The target was the N-acetyltransferase domain of mycothiol acetyltransferase from Nocardia farcinica.

Target sequence: ITVRWTQRLDGETADAVRELLAAASAADGVAPVSEQAVLSLGEPGAARHLLAEHDGELAGYANLVPAHGDHPAMAEAAVAPARRGRGIGTALVREALAAGGADARVWAHGDRPAAKAVAARLGLRTARELWQMRRSLA

Starting antibody Fv, numbered sequentially along each of its heavy and light chains: VH: QVQLQESGPGLVKPSETLSLTCTVSGFSVSSLGWHWVRQAPGKGLEWLGVIYGPTMTSYNTPFTSRLTISVDTSKNQFSLKLSSVTAADTAVYYCARFPSPGKYHWGQGTLVTVSS VL: EIVLTQSPDFQSVTPKEKVTITCRASQSVDTSLHWYQQKPDQSPKLLIKHGSTLESGIPSRFSGSGSGTDFTLTINSLEAEDAATYYCQQKFSAPYTFGQGTKLEIK

Structure prediction before any mutation:
């Protein structure tokens, strides 16, 4: 598993991410990331993009909006359904939290067993809002 | 194997809506990106837009007010609607898939003529 | 919008000769540049992707080179079936524009 950060996506990479997100949505029945995260794929902005590759193919994606003002850094992640169960989600969340800093949070869209497994492996706990995860201090 | 086939009326009157459907076999229409491209007679290729899943679309700038691309998962089809057509919209319309990585797939194309 | 300008627009060629077609982008597209062949009444057929990668099933007489703004498609020993119109396409930034085309005819 190879992960890399980028501030900007070229059109081919952005399209590969969009295909990954569409496959995740089809498999899960819910959007894997927010509309703002999707819009950020085509427009330069504050969001940073984390790409996970396995065997030279895109296997996972994470969006990180850095901390600004009183808002903590926020990450959203998705793994290609065909590539799940290989630790890719854990790698994405670990990297995003490291980049986002001590107060960084990960938003889980839906209450899925995979999201719970990643949270358990990284010692994360559900924040006051039902669908947010943040670095655990427990 | 992936196959794409365009269908729809070959003749559309000016000011009406051009409506085409692409039937997909070999993949689920809801999990990939699906493109429309057109080619006016004797002219080059023009990219129109793309849809990923049921809601993520991107349209070429001149078409943003007239073009809608949508998905029908029950029929494994995606569709193009182009409103307020003129003779300039006469073209062969192709549906296509341009994965990264992977093989590109094109439909056979269907000619749509805009004429009174 | 990224404009792709091909050269030449038209070329009449003799079999077995080497043919070179160029595509110049109005700004860098890195390697996100693809080449297609289109014969009359047919869909475009992908030849080269990412500037230089030969698509599976395409004869090795076709090759591509370049990055950034200047790209070249080469046919090293032209065959009669290579008479067609050739297009470059960029997928670096939407809209994913095509060049105006280069028509090759056999002398």
């Amino acid at each position: 598993i190879t992960v890399r950060w980028t501030q900007r996506l070229d059109g081919e990479t952005a399209d590969a991410v969009r295909e990954l997100l569409a496959a995740a949505s089809a498999a899960d029945g819910v959007a894997p990331v927010s509309e703002q995260a999707v819009l950020s794929l085509g427009e330069p902005g504050a969001a940073r993009h984390l790409l996970a590759e396995h065997d030279g193919e895109l296997a996972g994606y994470a969006n990180l909006v850095p901390a600004h003002g009183d808002h903590p850094a926020m990450a959203e992640a998705a793994v290609a359904p065909a590539r799940r169960g290989r630790g890719i989600g854990t790698a994405l969340v670990r990297e995003a939290l490291a980049a986002g800093g001590a107060d960084a949070r990960v938003w889980a869209h839906g209450d899925r067993p995979a999201a719970k497994a990643v949270a358990a492996r990284l010692g994360l706990r559900t924040a006051r809002e039902l669908w947010q995860m943040r670095r655990s201090l427990a | 194997q992936v196959q794409l086939q365009e269908s729809g009326p070959g003749l559309v009157k000016p000011s009406e809506t051009l409506s085409l459907t692409c039937t997909v076999s070999g993949f689920s229409v809801s999990s990939l990106g699906w493109h429309w491209v057109r080619q006016a007679p004797g002219k080059g290729l023009e990219w129109l837009g793309v849809i990923y899943g049921p809601t993520m679309t991107s349209y070429n700038t001149p078409f943003t007010s007239r073009l809608t691309i949508s998905v029908d998962t029950s029929k494994n089809q995606f569709s193009l609607k182009l409103s307020s057509v003129t003779a300039a919209d006469t073209a062969v319309y192709y549906c296509a898939r341009f994965p990264s990585p992977g093989k590109y797939h094109w439909g056979q194309g269907t000619l749509v003529t805009v004429s009174s | 919008e990224i404009v792709l300008t091909q050269s030449p627009d038209f070329q009449s060629v003799t079999p077995k000769e080497k043919v070179t077609i160029t595509c110049r982008a109005s700004q860098s597209v890195d390697t996100s540049l693809h080449w297609y062949q289109q014969k009359p009444d047919q869909s475009p057929k992908l030849l080269i992707k990412h500037g230089s990668t030969l698509e599976s099933g395409i004869p090795s007489r076709f090759s591509g080179s370049g990055s950034g703004t200047d790209f070249t498609l080469t046919i090293n020993s032209l065959e009669a079936e290579d008479a067609a119109t050739y297009y470059c396409q960029q997928k670096f930034s939407a809209p994913y524009t095509f060049g105006q085309g280069t028509k090759l005819e056999i002398k």

All structures and binding outcomes described here were predicted by computation and have not been checked by experiment.

## Design 1: heavy M56V

The heavy M56V mutation in CDR-H2 was predicted to destabilize the complex severely. Methionine had rested against a hydrophobic patch formed by target L21, A22 and V38, whereas the valine variant could not be placed reliably on the target. The short, branched side chain probably lacked the necessary reach. The starting sequence remained the working design.

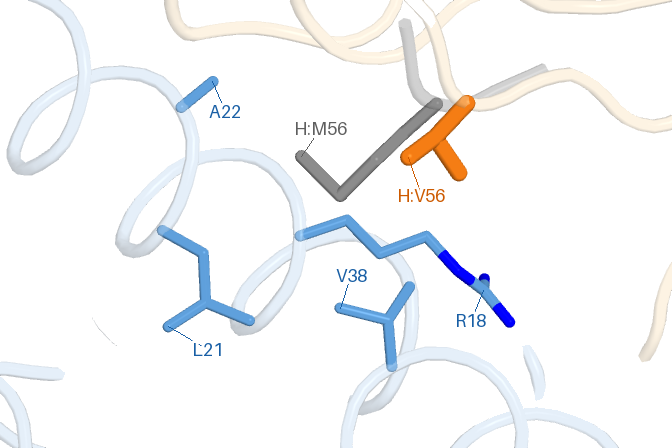
Heavy M56V is overlaid on the earlier pose, with the old side chain in gray, the new one in orange and target R18, L21, A22 and V38 in blue. Here and below, any dashes link polar atoms that lie close in one sampled model; a bond that most other predictions lack is treated as absent in the text.

## Design 2: heavy S31K

In CDR-H1, heavy S31K was predicted to be tolerated, with binding essentially unchanged. Serine had touched target A23, and the longer lysine also reached A26. These alanines offered little surface and no partner for a positive charge, which may explain the lack of benefit. Serine was retained.

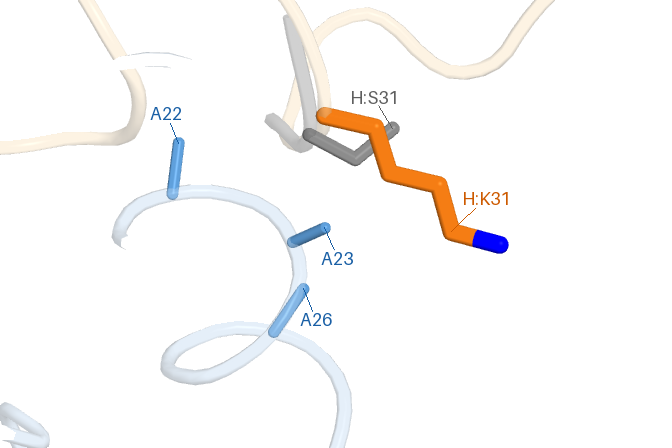
Heavy S31K is shown beside target A22, A23 and A26.

## Design 3: heavy G53I

Predicted affinity decreased sharply with heavy G53I in CDR-H2. Glycine had only grazed target A22, and with isoleucine no dependable binding orientation emerged. A glycine can matter despite making little contact: here it may have left room for the target helix or allowed a backbone shape unfavorable for isoleucine. The mutation was dropped.

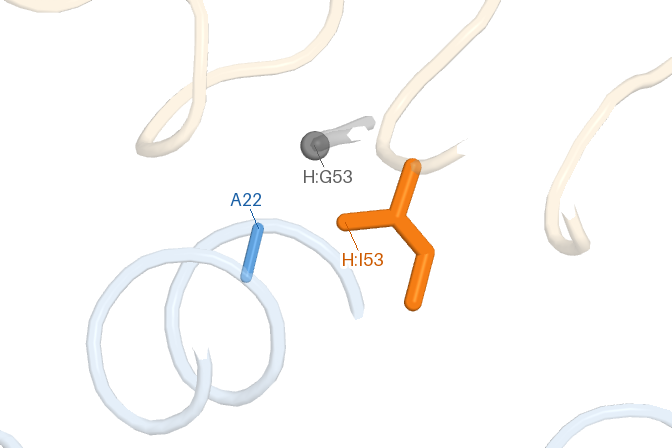
Heavy G53I appears next to target A22.

## Design 4: light Y96F

Light Y96F in CDR-L3 was predicted to be highly damaging. Tyrosine had lain against target D15 and donated a hydrogen bond to it. Phenylalanine lacks only the hydroxyl, yet the placement of the antibody became uncertain, suggesting that this group helped anchor the complex. Tyrosine stayed.

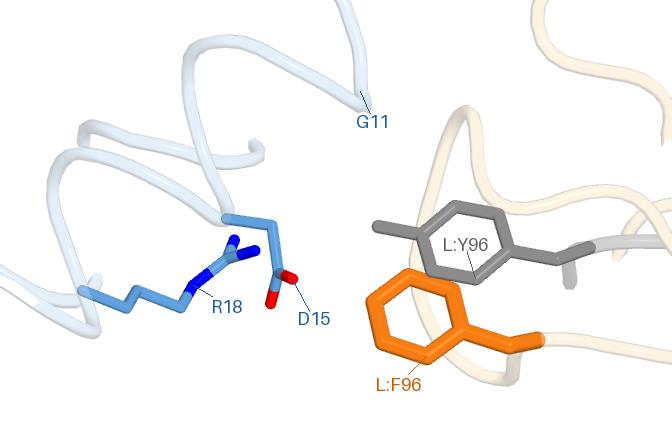
Light Y96F is shown with target G11, D15 and R18.

## Design 5: heavy Y52R

The CDR-H2 mutation heavy Y52R was predicted to weaken binding greatly. The tyrosine had covered target D15, R18 and E19 and formed a hydrogen bond with D15. Arginine might seem suited to the two acids, but it removed the ring and could have been repelled by target R18. No reliable complex was obtained to check this explanation, and the working design was unchanged.

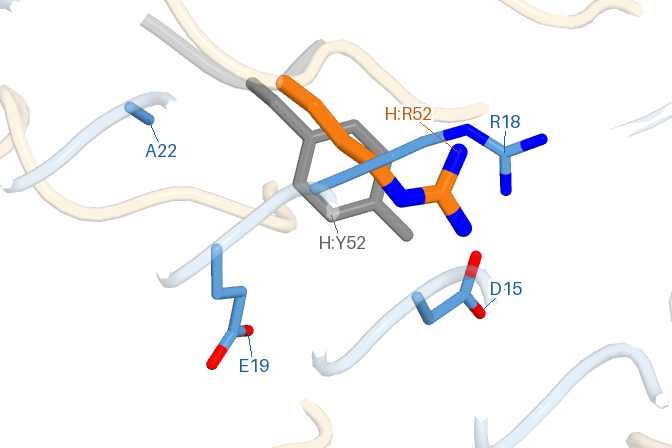
Heavy Y52R is superimposed on the earlier pose near target D15, R18, E19 and A22.

## Design 6: heavy Y52F

Heavy Y52F was predicted to improve binding. Phenylalanine preserved the packing against target D15, R18 and E19 while giving up the hydrogen bond to D15. Charged residues have nonpolar carbons on which a ring can rest, and burying the hydroxyl may have cost more in lost hydration than its bond repaid. This variant became the working design.

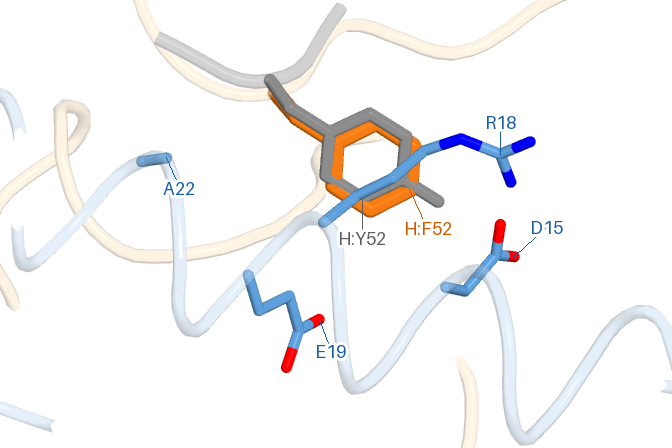
Heavy Y52F faces target D15, R18, E19 and A22.

## Design 7: light K91S

With light K91S in CDR-L3, predicted affinity decreased. Serine kept both the backbone hydrogen bond and the packing that lysine had made with target E12, and it added another hydrogen bond to that residue. The contacts alone therefore did not explain the decline, although losing a positive charge near an acidic surface was a plausible cause. Lysine was kept.

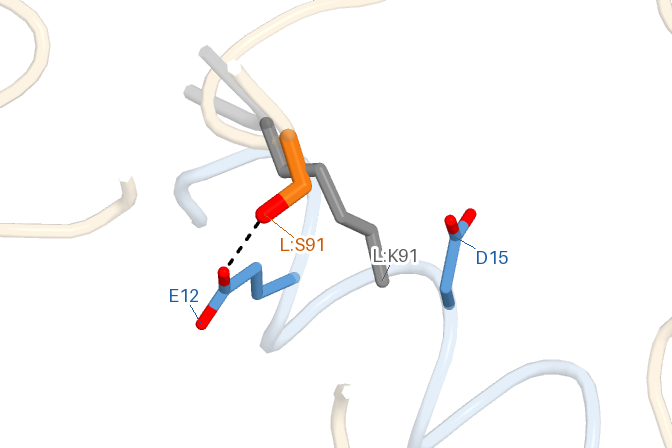
Light K91S is drawn with target E12 and D15.

## Design 8: heavy M56L

Heavy M56L was predicted to impair binding. In the working design, methionine spanned target R18, L21, A22 and V38, but leucine reached only R18 and V38. The two side chains are both hydrophobic and similar in size, so the flexible, unbranched shape of methionine seemed to matter. Leucine was not adopted.

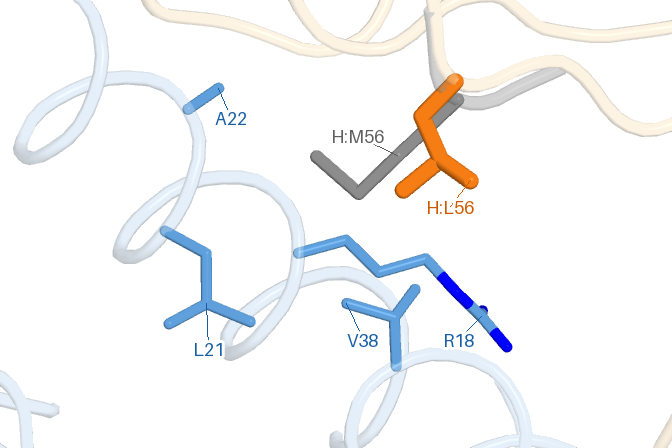
Heavy M56L is shown with target R18, L21, A22 and V38.

## Design 9: heavy S30F

The heavy S30F mutation in CDR-H1 was predicted to destabilize the complex. Serine had sat at the fringe of target A22, A23 and A26, and phenylalanine made fuller contact with A26. Nothing in these contacts accounted for the loss, but the added hydrophobic contact evidently brought no net benefit. Serine remained.

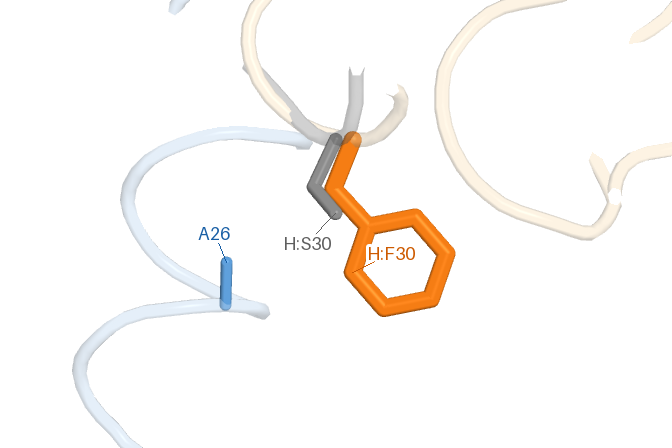
Heavy S30F lies beside target A26.

## Design 10: heavy M56E

Heavy M56E was predicted to weaken binding. Glutamate formed a salt bridge with target R18 and still touched V38, but it lost the contacts that methionine had made with L21 and A22. The ion pair apparently did not compensate for poorer coverage of the hydrophobic patch, and methionine was retained.

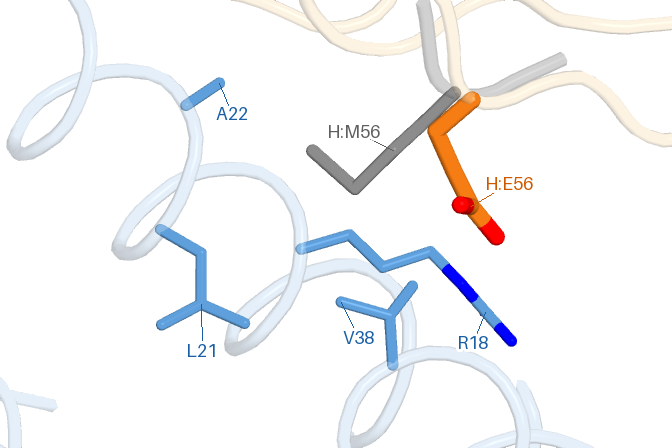
Heavy M56E appears with target R18, L21, A22 and V38.

## Design 11: light Y96F

Light Y96F, now made in the working design carrying heavy F52, was predicted to impair binding severely. The ring still lay against target D15, but the hydrogen bonds to D15 and to the backbone of target G11 were gone. Because the packing survived, this comparison pointed more directly to the hydroxyl as the important group. The mutation was again discarded.

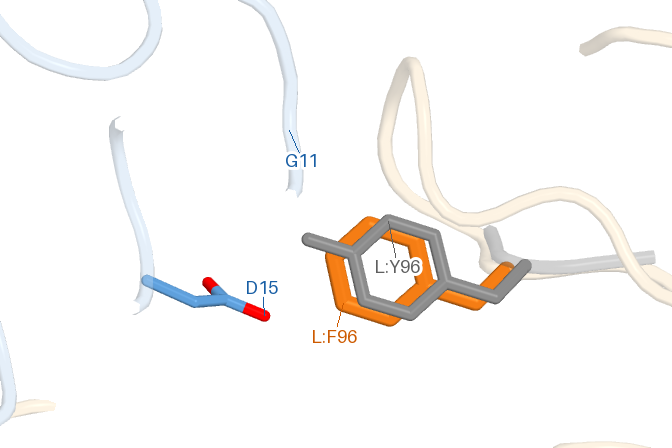
Light Y96F is shown near target G11 and D15.

## Design 12: heavy S100Y

In CDR-H3, heavy S100Y was predicted to strengthen binding. Serine had made only glancing contact with target E12, A16 and E19, whereas tyrosine settled against E12. Heavy Y104 also gained a hydrogen bond to target E12, so the benefit may have come from both direct packing and an adjustment of the loop. The mutation joined heavy Y52F in the working design.

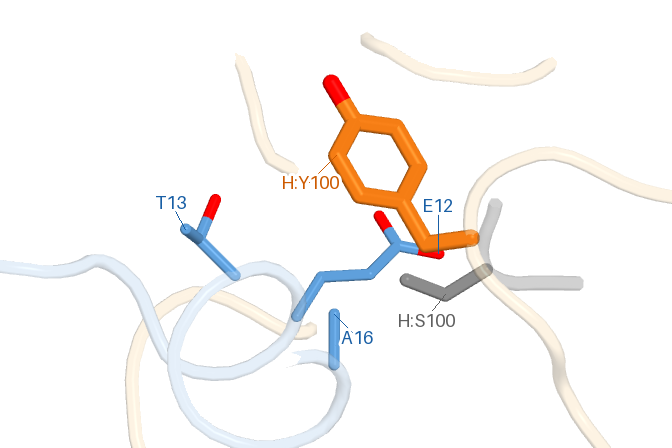
Heavy S100Y is drawn beside target E12, T13 and A16.

## Design 13: heavy F52M

Predicted affinity decreased with heavy F52M. Methionine touched target D15, R18 and E19 just as phenylalanine had, but contacts shifted elsewhere. Heavy Y100 gained a hydrogen bond to target R4 and packing against T13, and heavy P101 met target E53. Meanwhile, heavy L32 lost contact with target E19, and heavy M56 with target A22 and V38. The rigid ring may have helped seat these neighbors, and it was kept.

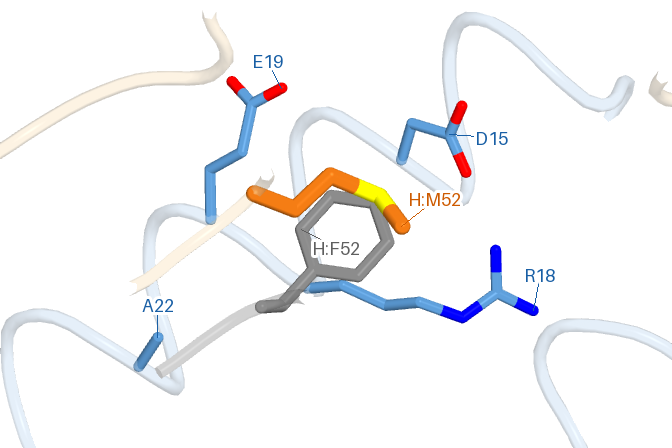
Heavy F52M is shown against target D15, R18, E19 and A22.

## Design 14: heavy L32Y

Heavy L32Y in CDR-H1 was predicted to be neutral for binding. Leucine and tyrosine each rested against target E19, and the larger residue found no additional partner. Extra bulk seemed to offer nothing here, so the working design kept leucine.

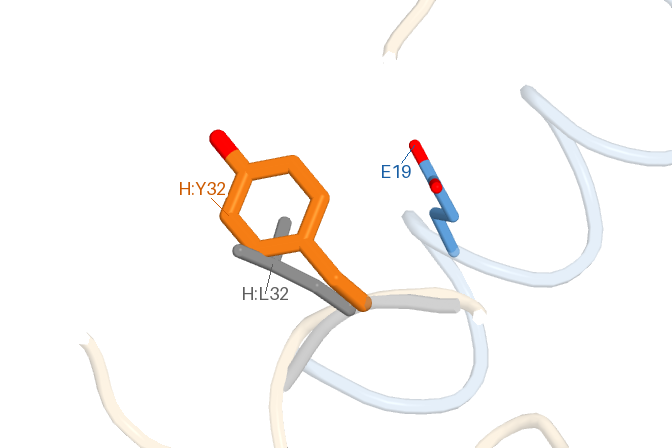
Heavy L32Y appears beside target E19.

## Design 15: heavy F52Y

Heavy F52Y, which restored the starting residue, was predicted to destabilize the complex greatly. The hydrogen bond to target D15 returned, and the ring still covered D15, R18 and E19. The contacts did not explain so large a penalty, but its direction agreed with design 6 and with the idea that a hydroxyl was costly to bury here. Phenylalanine stayed.

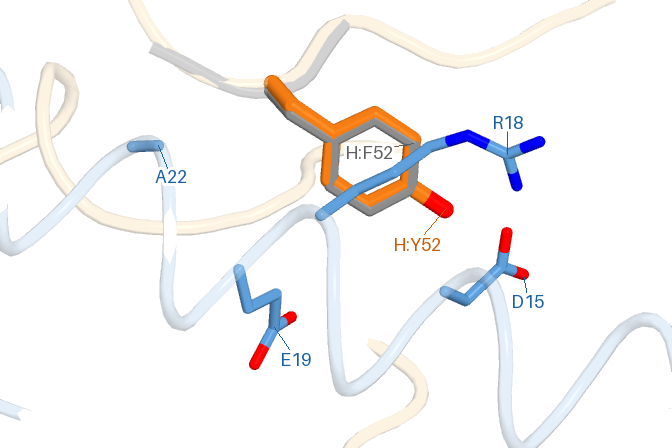
Heavy F52Y is drawn with target D15, R18, E19 and A22.

## Design 16: light K91H

The light K91H mutation was predicted to be damaging. Histidine maintained the packing and backbone hydrogen bond with target E12 and added a hydrogen bond to D15. However, both light 91 and light Y96 lost their hydrogen bonds to the backbone of target G11. Histidine is also mostly uncharged at neutral pH, so loss of charge may have contributed, as proposed for serine. Lysine was retained.

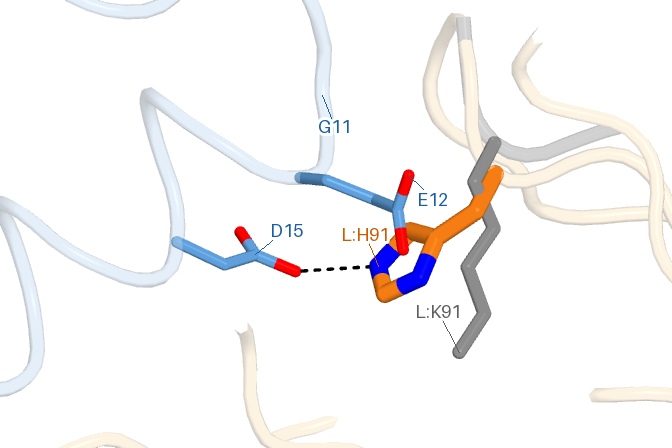
Light K91H is shown among target G11, E12 and D15.

## Design 17: heavy L32G

Predicted affinity increased with heavy L32G. Leucine had pressed against target E19, which glycine scarcely reached, so direct contact did not explain the gain. Since leucine and tyrosine had behaved alike, removing a bulky side chain may have given E19 more room or allowed CDR-H1 to relax. The mutation was carried into the working design.

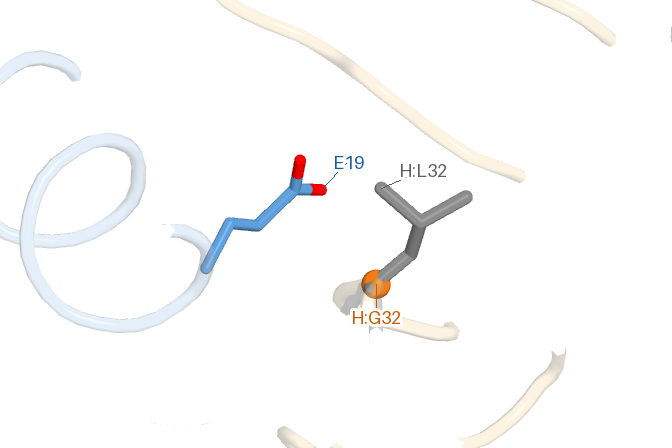
Heavy L32G is shown next to target E19.

## The final design

Design 17 was the best overall. It combined heavy L32G, Y52F and S100Y with an unchanged light chain, and it was predicted to bind much more strongly than the starting antibody, through a confidently modelled interface.

Final sequence: VH: QVQLQESGPGLVKPSETLSLTCTVSGFSVSSGGWHWVRQAPGKGLEWLGVIFGPTMTSYNTPFTSRLTISVDTSKNQFSLKLSSVTAADTAVYYCARFPYPGKYHWGQGTLVTVSS VL: EIVLTQSPDFQSVTPKEKVTITCRASQSVDTSLHWYQQKPDQSPKLLIKHGSTLESGIPSRFSGSGSGTDFTLTINSLEAEDAATYYCQQKFSAPYTFGQGTKLEIK

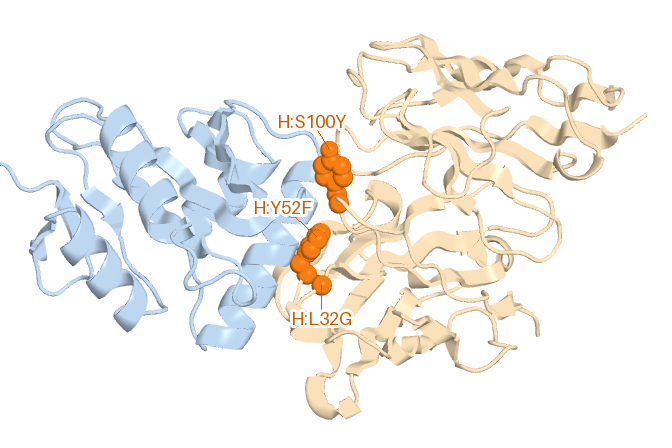
The whole final complex is shown with the target in pale blue, the antibody in pale orange and the side chains that differ from the start as orange spheres.

## What the target favored

The predictions favored a binder that supplied polar partners along the acidic face of the target helix beginning at G11. Target E12 accepted hydrogen bonds from light H34, light H50 and heavy Y104, while tyrosine at heavy 100 packed against it. Target E19 paired with heavy R97 and the backbone of heavy G33, and target D10 with light S32. The backbones of light K91 and F92 held target G11. Within this network, light 96 needed the tyrosine hydroxyl to link target G11 and D15, and light 91 did better with positively charged lysine than with serine or histidine.

Farther along the helix, the predictions favored nonpolar side chains of a particular shape: phenylalanine at heavy 52 across target D15, R18 and E19, and flexible methionine at heavy 56 reaching target R18, A22 and V38. Glycine was preferred over the bulky residues tried at heavy 32 and 53. The predictions argued against branched or acidic replacements at heavy 56, phenylalanine at heavy 30, and either adding a hydroxyl or removing the ring at heavy 52. They also argued against choosing a mutation solely for a new hydrogen bond or salt bridge, since such bonds at heavy 52, heavy 56 and light 91 all accompanied weaker predicted binding.